# Reshaping a nanobody against a bacterial ABM domain-containing protein

The surface covered by this nanobody, on a bacterial ABM domain-containing protein, centred on a helix bearing acidic glutamates followed by a less polar patch of cysteines and leucine. Beside it lay loops, short stretches of strand and the target's N-terminus.

Target sequence: MALMAIAVPILPGKTEQWKRFVDELNGPRRAEFEESRCCLGVHERAFLQTSPHGDMVIVTLEGPNPEEAFRQFGTGTDDFTRWFVQQVKEIHGMDLSQPALWSMPTLEVDSAQKIEKKAA

Starting nanobody: QVQLQESGGGLVQAGDSLRLSCTTSGSLSSFMLVGWFRQAPGEEREFGASISIRGRTRYADSVKGRFTISRDNAKNTVYLQMNSLKAEDTAVYYCAARPRNSRGPPDYYDYWGQGTQVTVSS

This is the structural model for those sequences.
Amino acid sequence: MALMAIAVPILPGKTEQWKRFVDELNGPRRAEFEESRCCLGVHERAFLQTSPHGDMVIVTLEGPNPEEAFRQFGTGTDDFTRWFVQQVKEIHGMDLSQPALWSMPTLEVDSAQKIEKKAA
Amino acid sequence: QVQLQESGGGLVQAGDSLRLSCTTSGSLSSFMLVGWFRQAPGEEREFGASISIRGRTRYADSVKGRFTISRDNAKNTVYLQMNSLKAEDTAVYYCAARPRNSRGPPDYYDYWGQGTQVTVSS
Repeated sequence: MALMAIAVPILPGKTEQWKRFVDELNGPRRAEFEESRCCLGVHERAFLQTSPHGDMVIVTLEGPNPEEAFRQFGTGTDDFTRWFVQQVKEIHGMDLSQPALWSMPTLEVDSAQKIEKKAA
Repeated sequence: QVQLQESGGGLVQAGDSLRLSCTTSGSLSSFMLVGWFRQAPGEEREFGASISIRGRTRYADSVKGRFTISRDNAKNTVYLQMNSLKAEDTAVYYCAARPRNSRGPPDYYDYWGQGTQVTVSS
């Protein structure tokens, strides 16, 4: 099991849209959301962090390969995937259908185990 | 008392096709995922493919493009179509199922079949 965390800023004025998006994931689209992440083998959580200087979402992904799961969030032609990708684009300015455009967060320190860094 | 029964294994030559079936004792709609895993002699069991209750599929890189998973709810059966078989596909193939209410880790499967042998000769 591994854990990945990514910080995803909310574009100015989009926090209320993000809350409605979450309401969909907790309500009418809950079953689709659960099925999608189950199929990808990942347990997803999203946290809202508000501040006077901007709001952001902290996403955690837990599973055997959370980075690969994240790269697959935008792959699919089903209605749920298209809706999810469009919402993320409008709220965050991030295009999940183009995963090669991002670098993944790196784990730099872990209090329970030593982190071996690869040679540069 | 969920039971999974694999069938369709056998001996084939490299380049051949083979279709495996996994029949469930209960309704297929009670499972969030049904998957195929395989274990070669002396190897750890590895993921091959899965299909969700709504038809979403996932494949291991080693089989992507050659294997196709599908489901037939009326027959309570999940299929693995294996094309362009290679010697390295030789393994015992296991059907596994994850119920909708599973509490295990994200890739955990609660129920397993007994396996069916697939042997690909060169």

Every structure and binding outcome here came from computation, not from experiment. Residues were numbered sequentially along each chain, rather than by an antibody scheme.

At the start, all three of the binder's recognition loops (CDRs) met the target. In CDR1, M32 and L33 lay against the helix. In CDR2, S52, R54 and R56 engaged the target's acidic residues, while R58 met target C39 and L40. In CDR3, P106 and D107 covered the neighbouring surface. A script chose the substitutions, making each mutant from the best design so far, called the parent.

## L33Y, S50V, R54K and R56I

The sequence containing L33Y, S50V, R54K and R56I was predicted to bind the target far more loosely. Binder R56 had formed salt bridges with target E35 and D78 and a hydrogen bond with T81, which an isoleucine side chain cannot supply. However, no reliable complex emerged, and the blame could not be divided among the substitutions.

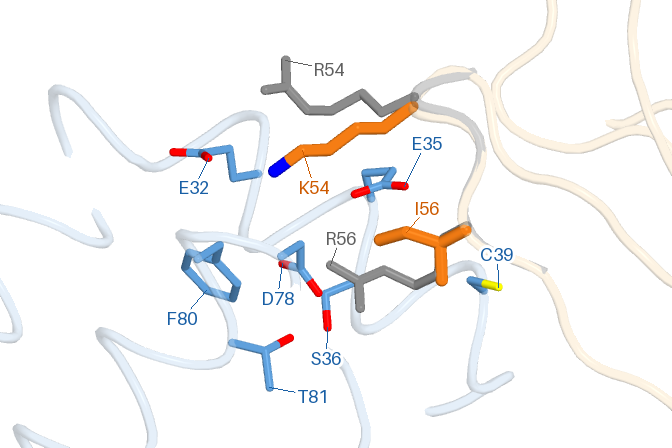
R56I and R54K, overlaid on the parent's pose near target E32, E35 and D78, with old side chains gray, new ones orange and target residues blue. The close-ups each come from a single predicted structure, whose polar contacts are dashed; the text counts only contacts that most of the models share.

## L33V

In this model, L33V appeared to leave the binder much worse at binding the target. Leucine had rested on target C38 and C39, whereas the mutant could not be placed with confidence. Valine is shorter and branches nearer the backbone, so it may have covered the cysteines poorly in this parent.

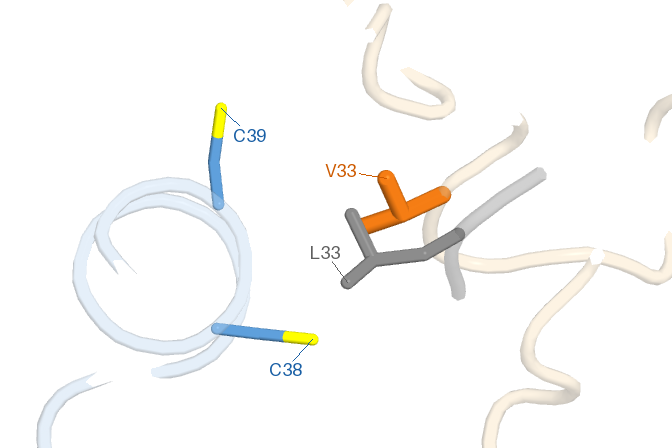
L33V beside target C38 and C39.

## I53R

I53R, in CDR2, seemed to hurt predicted binding badly. Isoleucine had only grazed target E35, and the mutant gave no trustworthy structure, so contacts did not explain the loss. Putting a positive charge near a glutamate was evidently not enough.

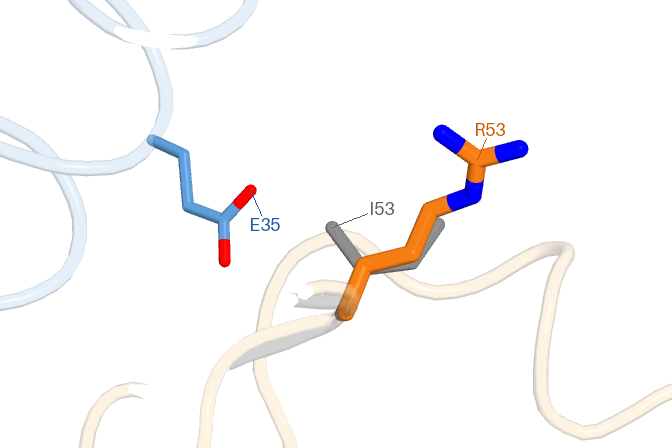
I53R beside target E35.

## S50I, R54D, P105V and P106Y

With S50I, R54D, P105V and P106Y, modelled binding suffered severely. Binder R54 had paired with target E32, and P106 had nestled among target M1, G41, V42, H43 and G63. Aspartate might have been repelled by the acidic helix, and replacing the prolines might have loosened CDR3, but there was no dependable pose to support either idea.

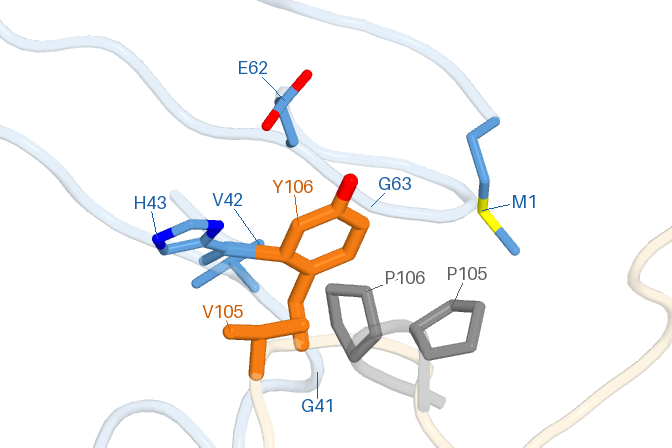
P106Y and P105V near target M1, V42, H43 and G63.

## D107G

The sequence containing D107G was predicted to bind more tightly, and it became the parent. The CDR3 aspartate had leaned on target P64, while glycine merely brushed target G41. The benefit may therefore have come from removing a negative charge near an acidic target, or from glycine's greater backbone freedom.

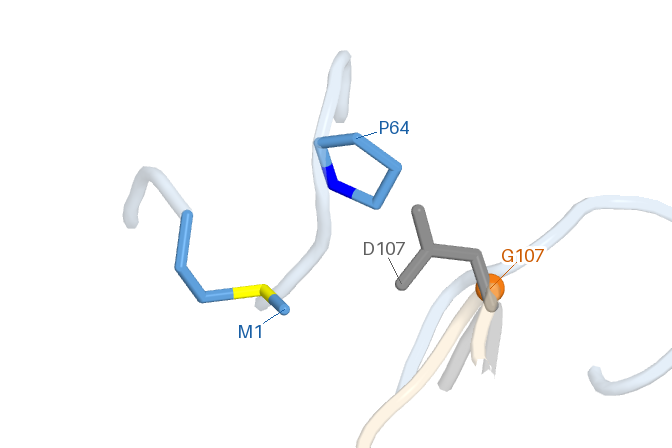
D107G near target M1 and P64.

## N101R

In the model, N101R left the binder no better or worse at binding, and it was not kept. Neither side chain at this CDR3 position touched the target consistently, so the added charge probably lacked a partner.

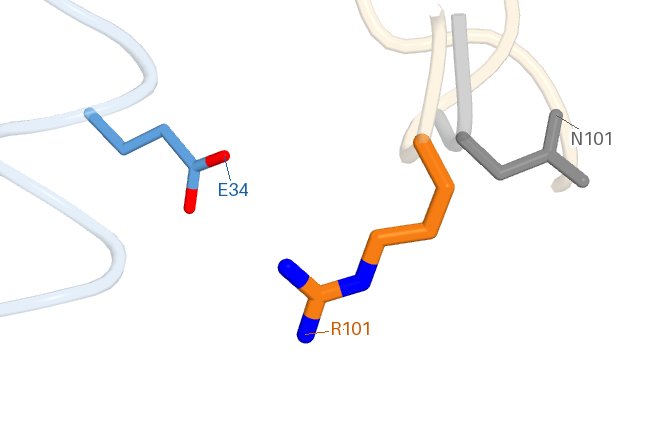
N101R shown with target E34.

## R58S

R58S seemed to do great harm to predicted binding. Arginine had hydrogen-bonded to the backbone of target C39 and lain along C39 and L40. With the much shorter serine, no convincing complex formed, suggesting that this parent relied on those contacts.

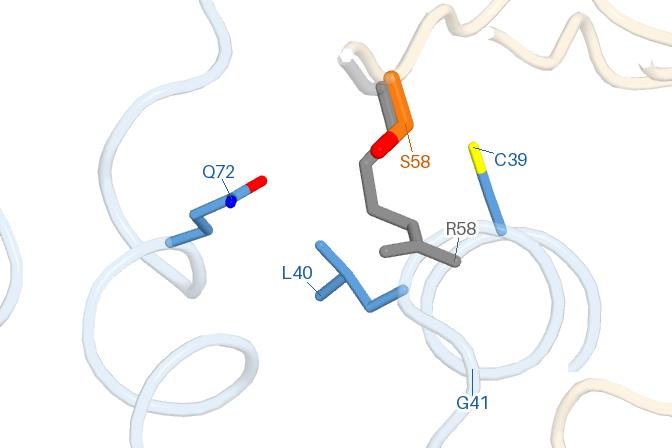
R58S near target C39, L40 and Q72.

## L33I, R54K, R56S and R58V

Under L33I, R54K, R56S and R58V, computed binding suffered heavily. The replaced arginines had together reached target E35, D78, C39 and L40, and only position 54 stayed positive. Losing so much charge and reach plausibly mattered, although the mutant's placement was too uncertain to tell.

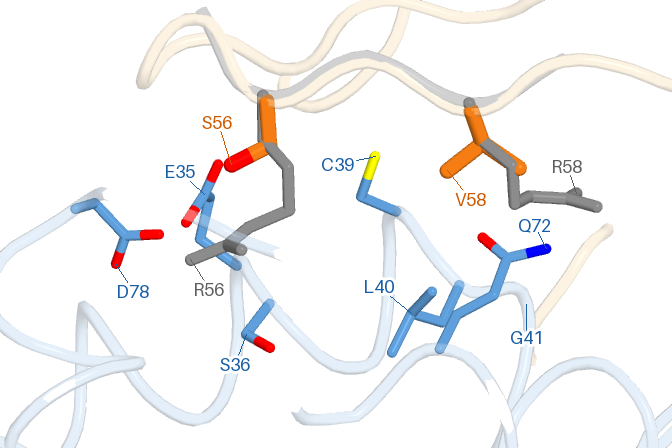
R56S and R58V, overlaid on the parent's pose near target E35, C39, L40 and D78.

## S52H

The sequence containing S52H was expected to bind far more loosely. The small CDR2 serine had sat against target E35 and hydrogen-bonded to it. No credible pose was found with histidine, whose ring may have been too bulky for such a close approach.

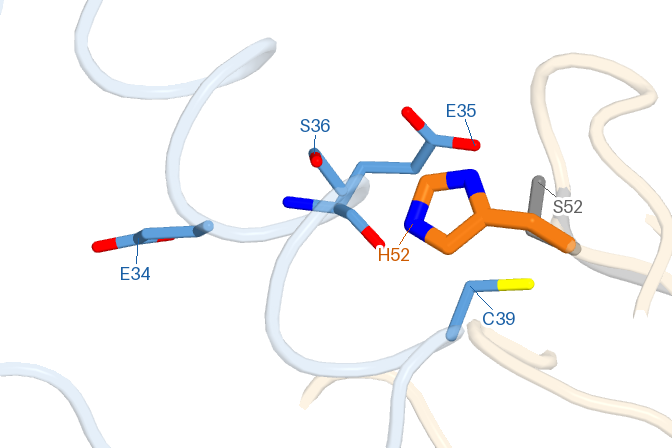
S52H, overlaid on the parent's pose near target E35, S36 and C39.

## L33I

In this model, L33I appeared to leave the binder worse at binding. Isoleucine touched target C38 and C39 just as leucine had, so the contacts did not explain the difference. Like valine, it branches close to the backbone, a shape that perhaps fitted less well in these surroundings.

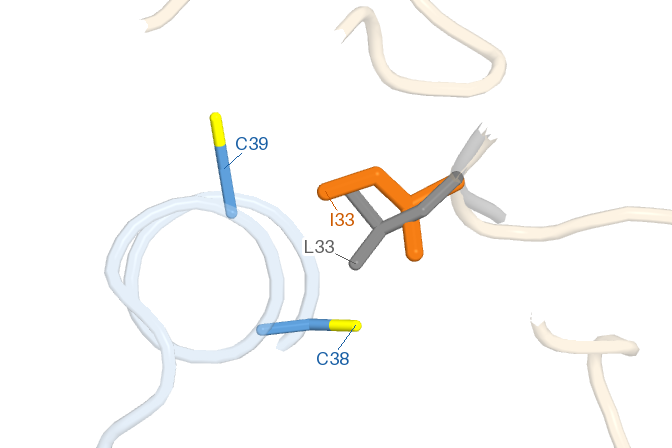
L33I beside target C38 and C39.

## L33S, S52R, T57K and G107R

Together, L33S, S52R, T57K and G107R seemed very damaging to predicted binding. They removed the leucine covering target C38 and C39 and the serine bonded to target E35, and left no well-defined complex. Extra positive charge apparently could not make up for a poorer local fit, even against an acidic surface.

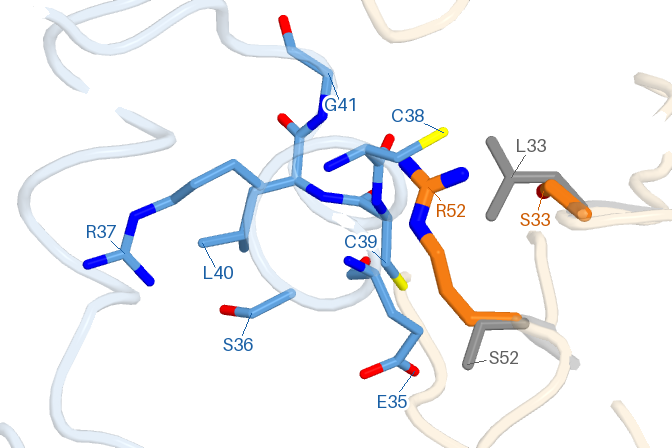
S52R and L33S, overlaid on the parent's pose near target E35, C38 and C39.

## F31L, R56M, P99G and G107D

With F31L, R56M, P99G and G107D, predicted binding fell sharply. Binder M56 touched only target S36, giving up arginine's links to E35, C39, D78 and T81. The restored D107 met target M1 and P64, binder I53 settled against target E35, and binder P106 lost target G63.

Positions 31 and 99 made no lasting contact before or after, though they could have influenced loop shape. The missing salt bridges were one possible cause among several.

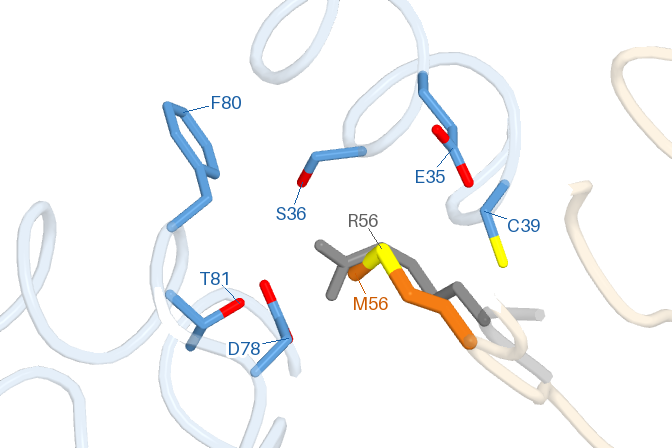
R56M near target E35, S36, D78 and T81.

## S52W, R54K, R58Q and P106H

The sequence containing S52W, R54K, R58Q and P106H was computed to bind much more loosely. Its pose was unresolved, but tryptophan may have crowded target E35, as suspected for histidine at position 52. Disturbing the proline's fit against target V42 and H43, or arginine's bond to target C39, could also have contributed.

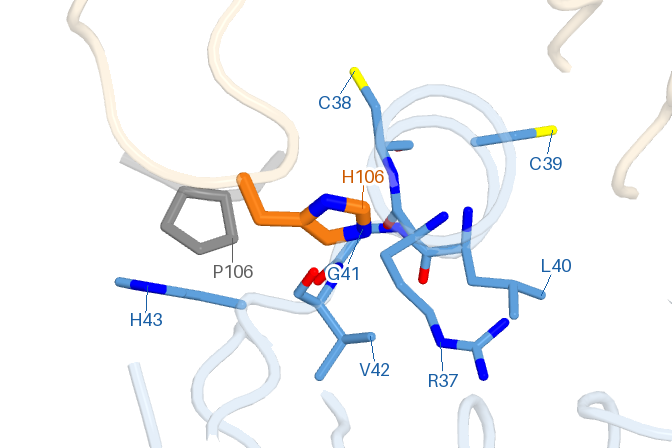
P106H, overlaid on the parent's pose near target G41, V42 and H43.

## M32R, I53V, R56M and G107D

As modelled, M32R, I53V, R56M and G107D left the binder far worse at binding. The mutant replaced the methionine lying on target E35 and C38, removed the arginine paired with target E35 and D78, and reversed the helpful D107G. Without a reliable structure, no single cause stood out.

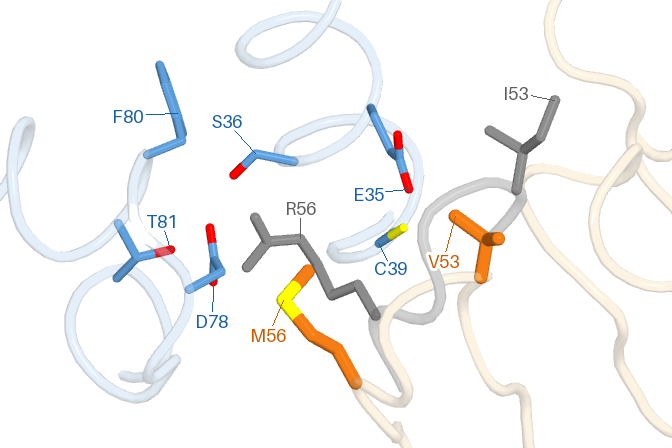
R56M and I53V near target E35, S36 and D78.

## I53R on the D107G parent

I53R, now alongside G107, seemed to hurt predicted binding. A backbone hydrogen bond to target E35 replaced isoleucine's glancing touch, but no salt bridge appeared. The contacts did not account for the decline.

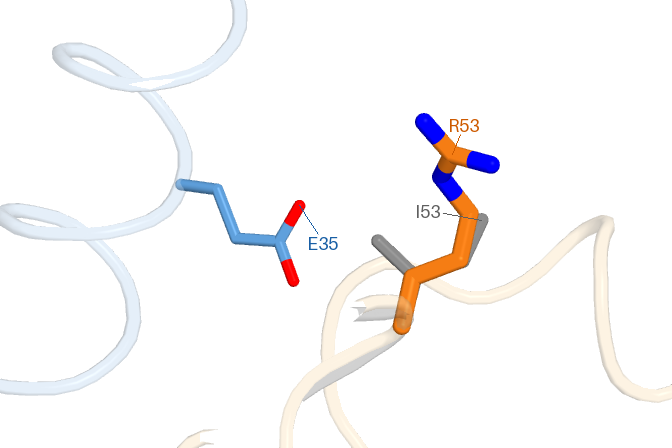
I53R shown with target E35.

## F31L, L33V, I53R and R56M

With F31L, L33V, I53R and R56M, predicted binding improved, and all four passed into the new parent. Binder R53 made both a backbone hydrogen bond and a salt bridge with target E35. Binder M56 gave up arginine's polar bonds but lay against target E35, S36, D78 and F80, whose aromatic ring suits a flexible, nonpolar neighbour.

Binder V33 still covered target C38 and C39, and L31 had no steady partner. Elsewhere, binder S50 and R58 gained hydrogen bonds to the backbones of target C39 and L40, respectively, and R54 regained contact with target E32.

L33V and I53R had each been unfavourable alone, and R56M had appeared only in poorer mutants, both carrying G107D. One interpretation was that R53 took over the pairing with target E35 once R56 was gone, leaving methionine free to pack. No mutant isolated that exchange, so the credit belonged to the combination.

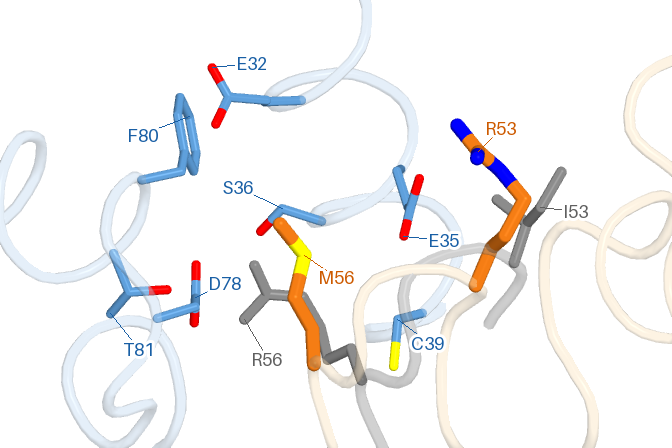
R56M and I53R near target E35, S36, D78 and F80.

## P106M

The sequence containing P106M was predicted to bind about as tightly as the parent, so proline stayed. Methionine kept target V42 and H43 but traded M1 and G63 for C38 and G41. Meanwhile, binder M56 gained target C39 and binder R54 lost target E32. The gains and losses may simply have cancelled.

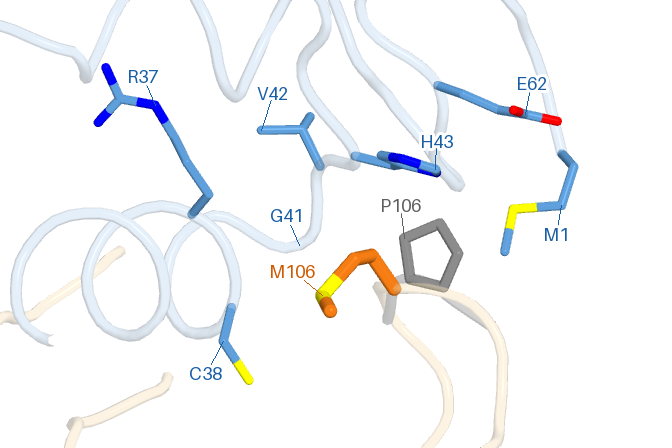
P106M near target M1, C38, V42 and H43.

## R58S on the parent carrying R53 and M56

In this model, R58S appeared to leave the binder better at binding, and it was kept. Arginine had hydrogen-bonded to the backbones of target C39 and L40, touched Q72 and formed a salt bridge with E68. Serine gave up those bonds, stayed against C39 and L40, and hydrogen-bonded to Q72.

The same substitution had been very harmful in the earlier parent. Perhaps the remodelled CDR2, with S50 now holding the backbone of target C39, no longer needed the arginine and sat more comfortably with a small residue.

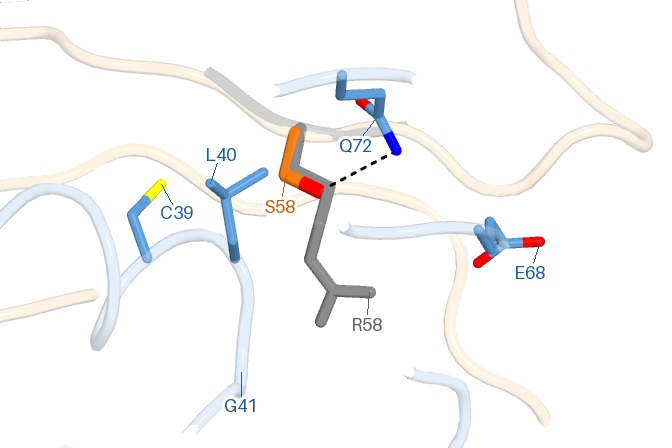
R58S near target C39, L40, E68 and Q72.

## The design carrying F31L, L33V, I53R, R56M, R58S and D107G

This last parent was the best design overall, predicted to bind far better than the starting nanobody and with a confidently modelled interface.

Final sequence: QVQLQESGGGLVQAGDSLRLSCTTSGSLSSLMVVGWFRQAPGEEREFGASISRRGMTSYADSVKGRFTISRDNAKNTVYLQMNSLKAEDTAVYYCAARPRNSRGPPGYYDYWGQGTQVTVSS

In its complex, the salt bridge to target E35 came from binder R54, while R53 kept its backbone hydrogen bond. Binder Y59 and framework residue K64 met target Q72. The binder's framework D61 paired with target R71 and made a backbone hydrogen bond to target E68, despite their like charges.

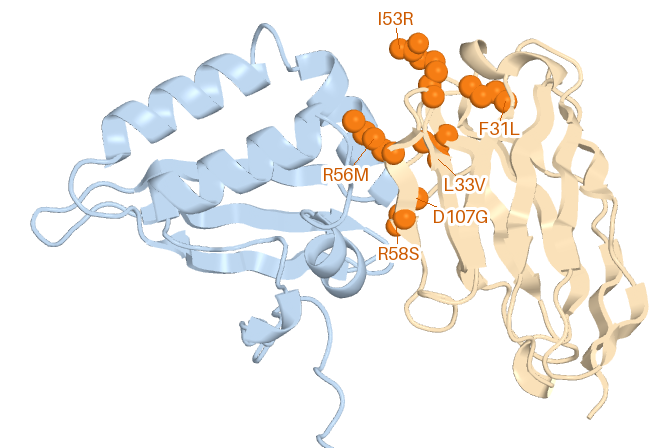
The whole final complex, with the target pale blue, the binder pale orange and side chains that differ from the start as orange spheres.

## What this target wants from a binder

The predictions favoured a binder built around target E35 and the C38–L40 patch. Near E35, that meant a small hydrogen-bonding serine at binder position 52 and arginines close by, at 53 and 54 when methionine at 56 packed toward target F80. Over the cysteines, it meant nonpolar side chains: methionine at 32 and leucine at 33, or valine within the remodelled combination. Position 58 favoured arginine before that remodelling and serine after it. In CDR3, proline or methionine served at 106, and glycine was preferred to aspartate at 107.

The predictions argued against bulk at 52, against stripping CDR2 arginines without compensating contacts, and against adding positive charge merely because the target was acidic. They also cautioned against treating any substitution's effect as fixed, since it could reverse once the neighbouring residues changed.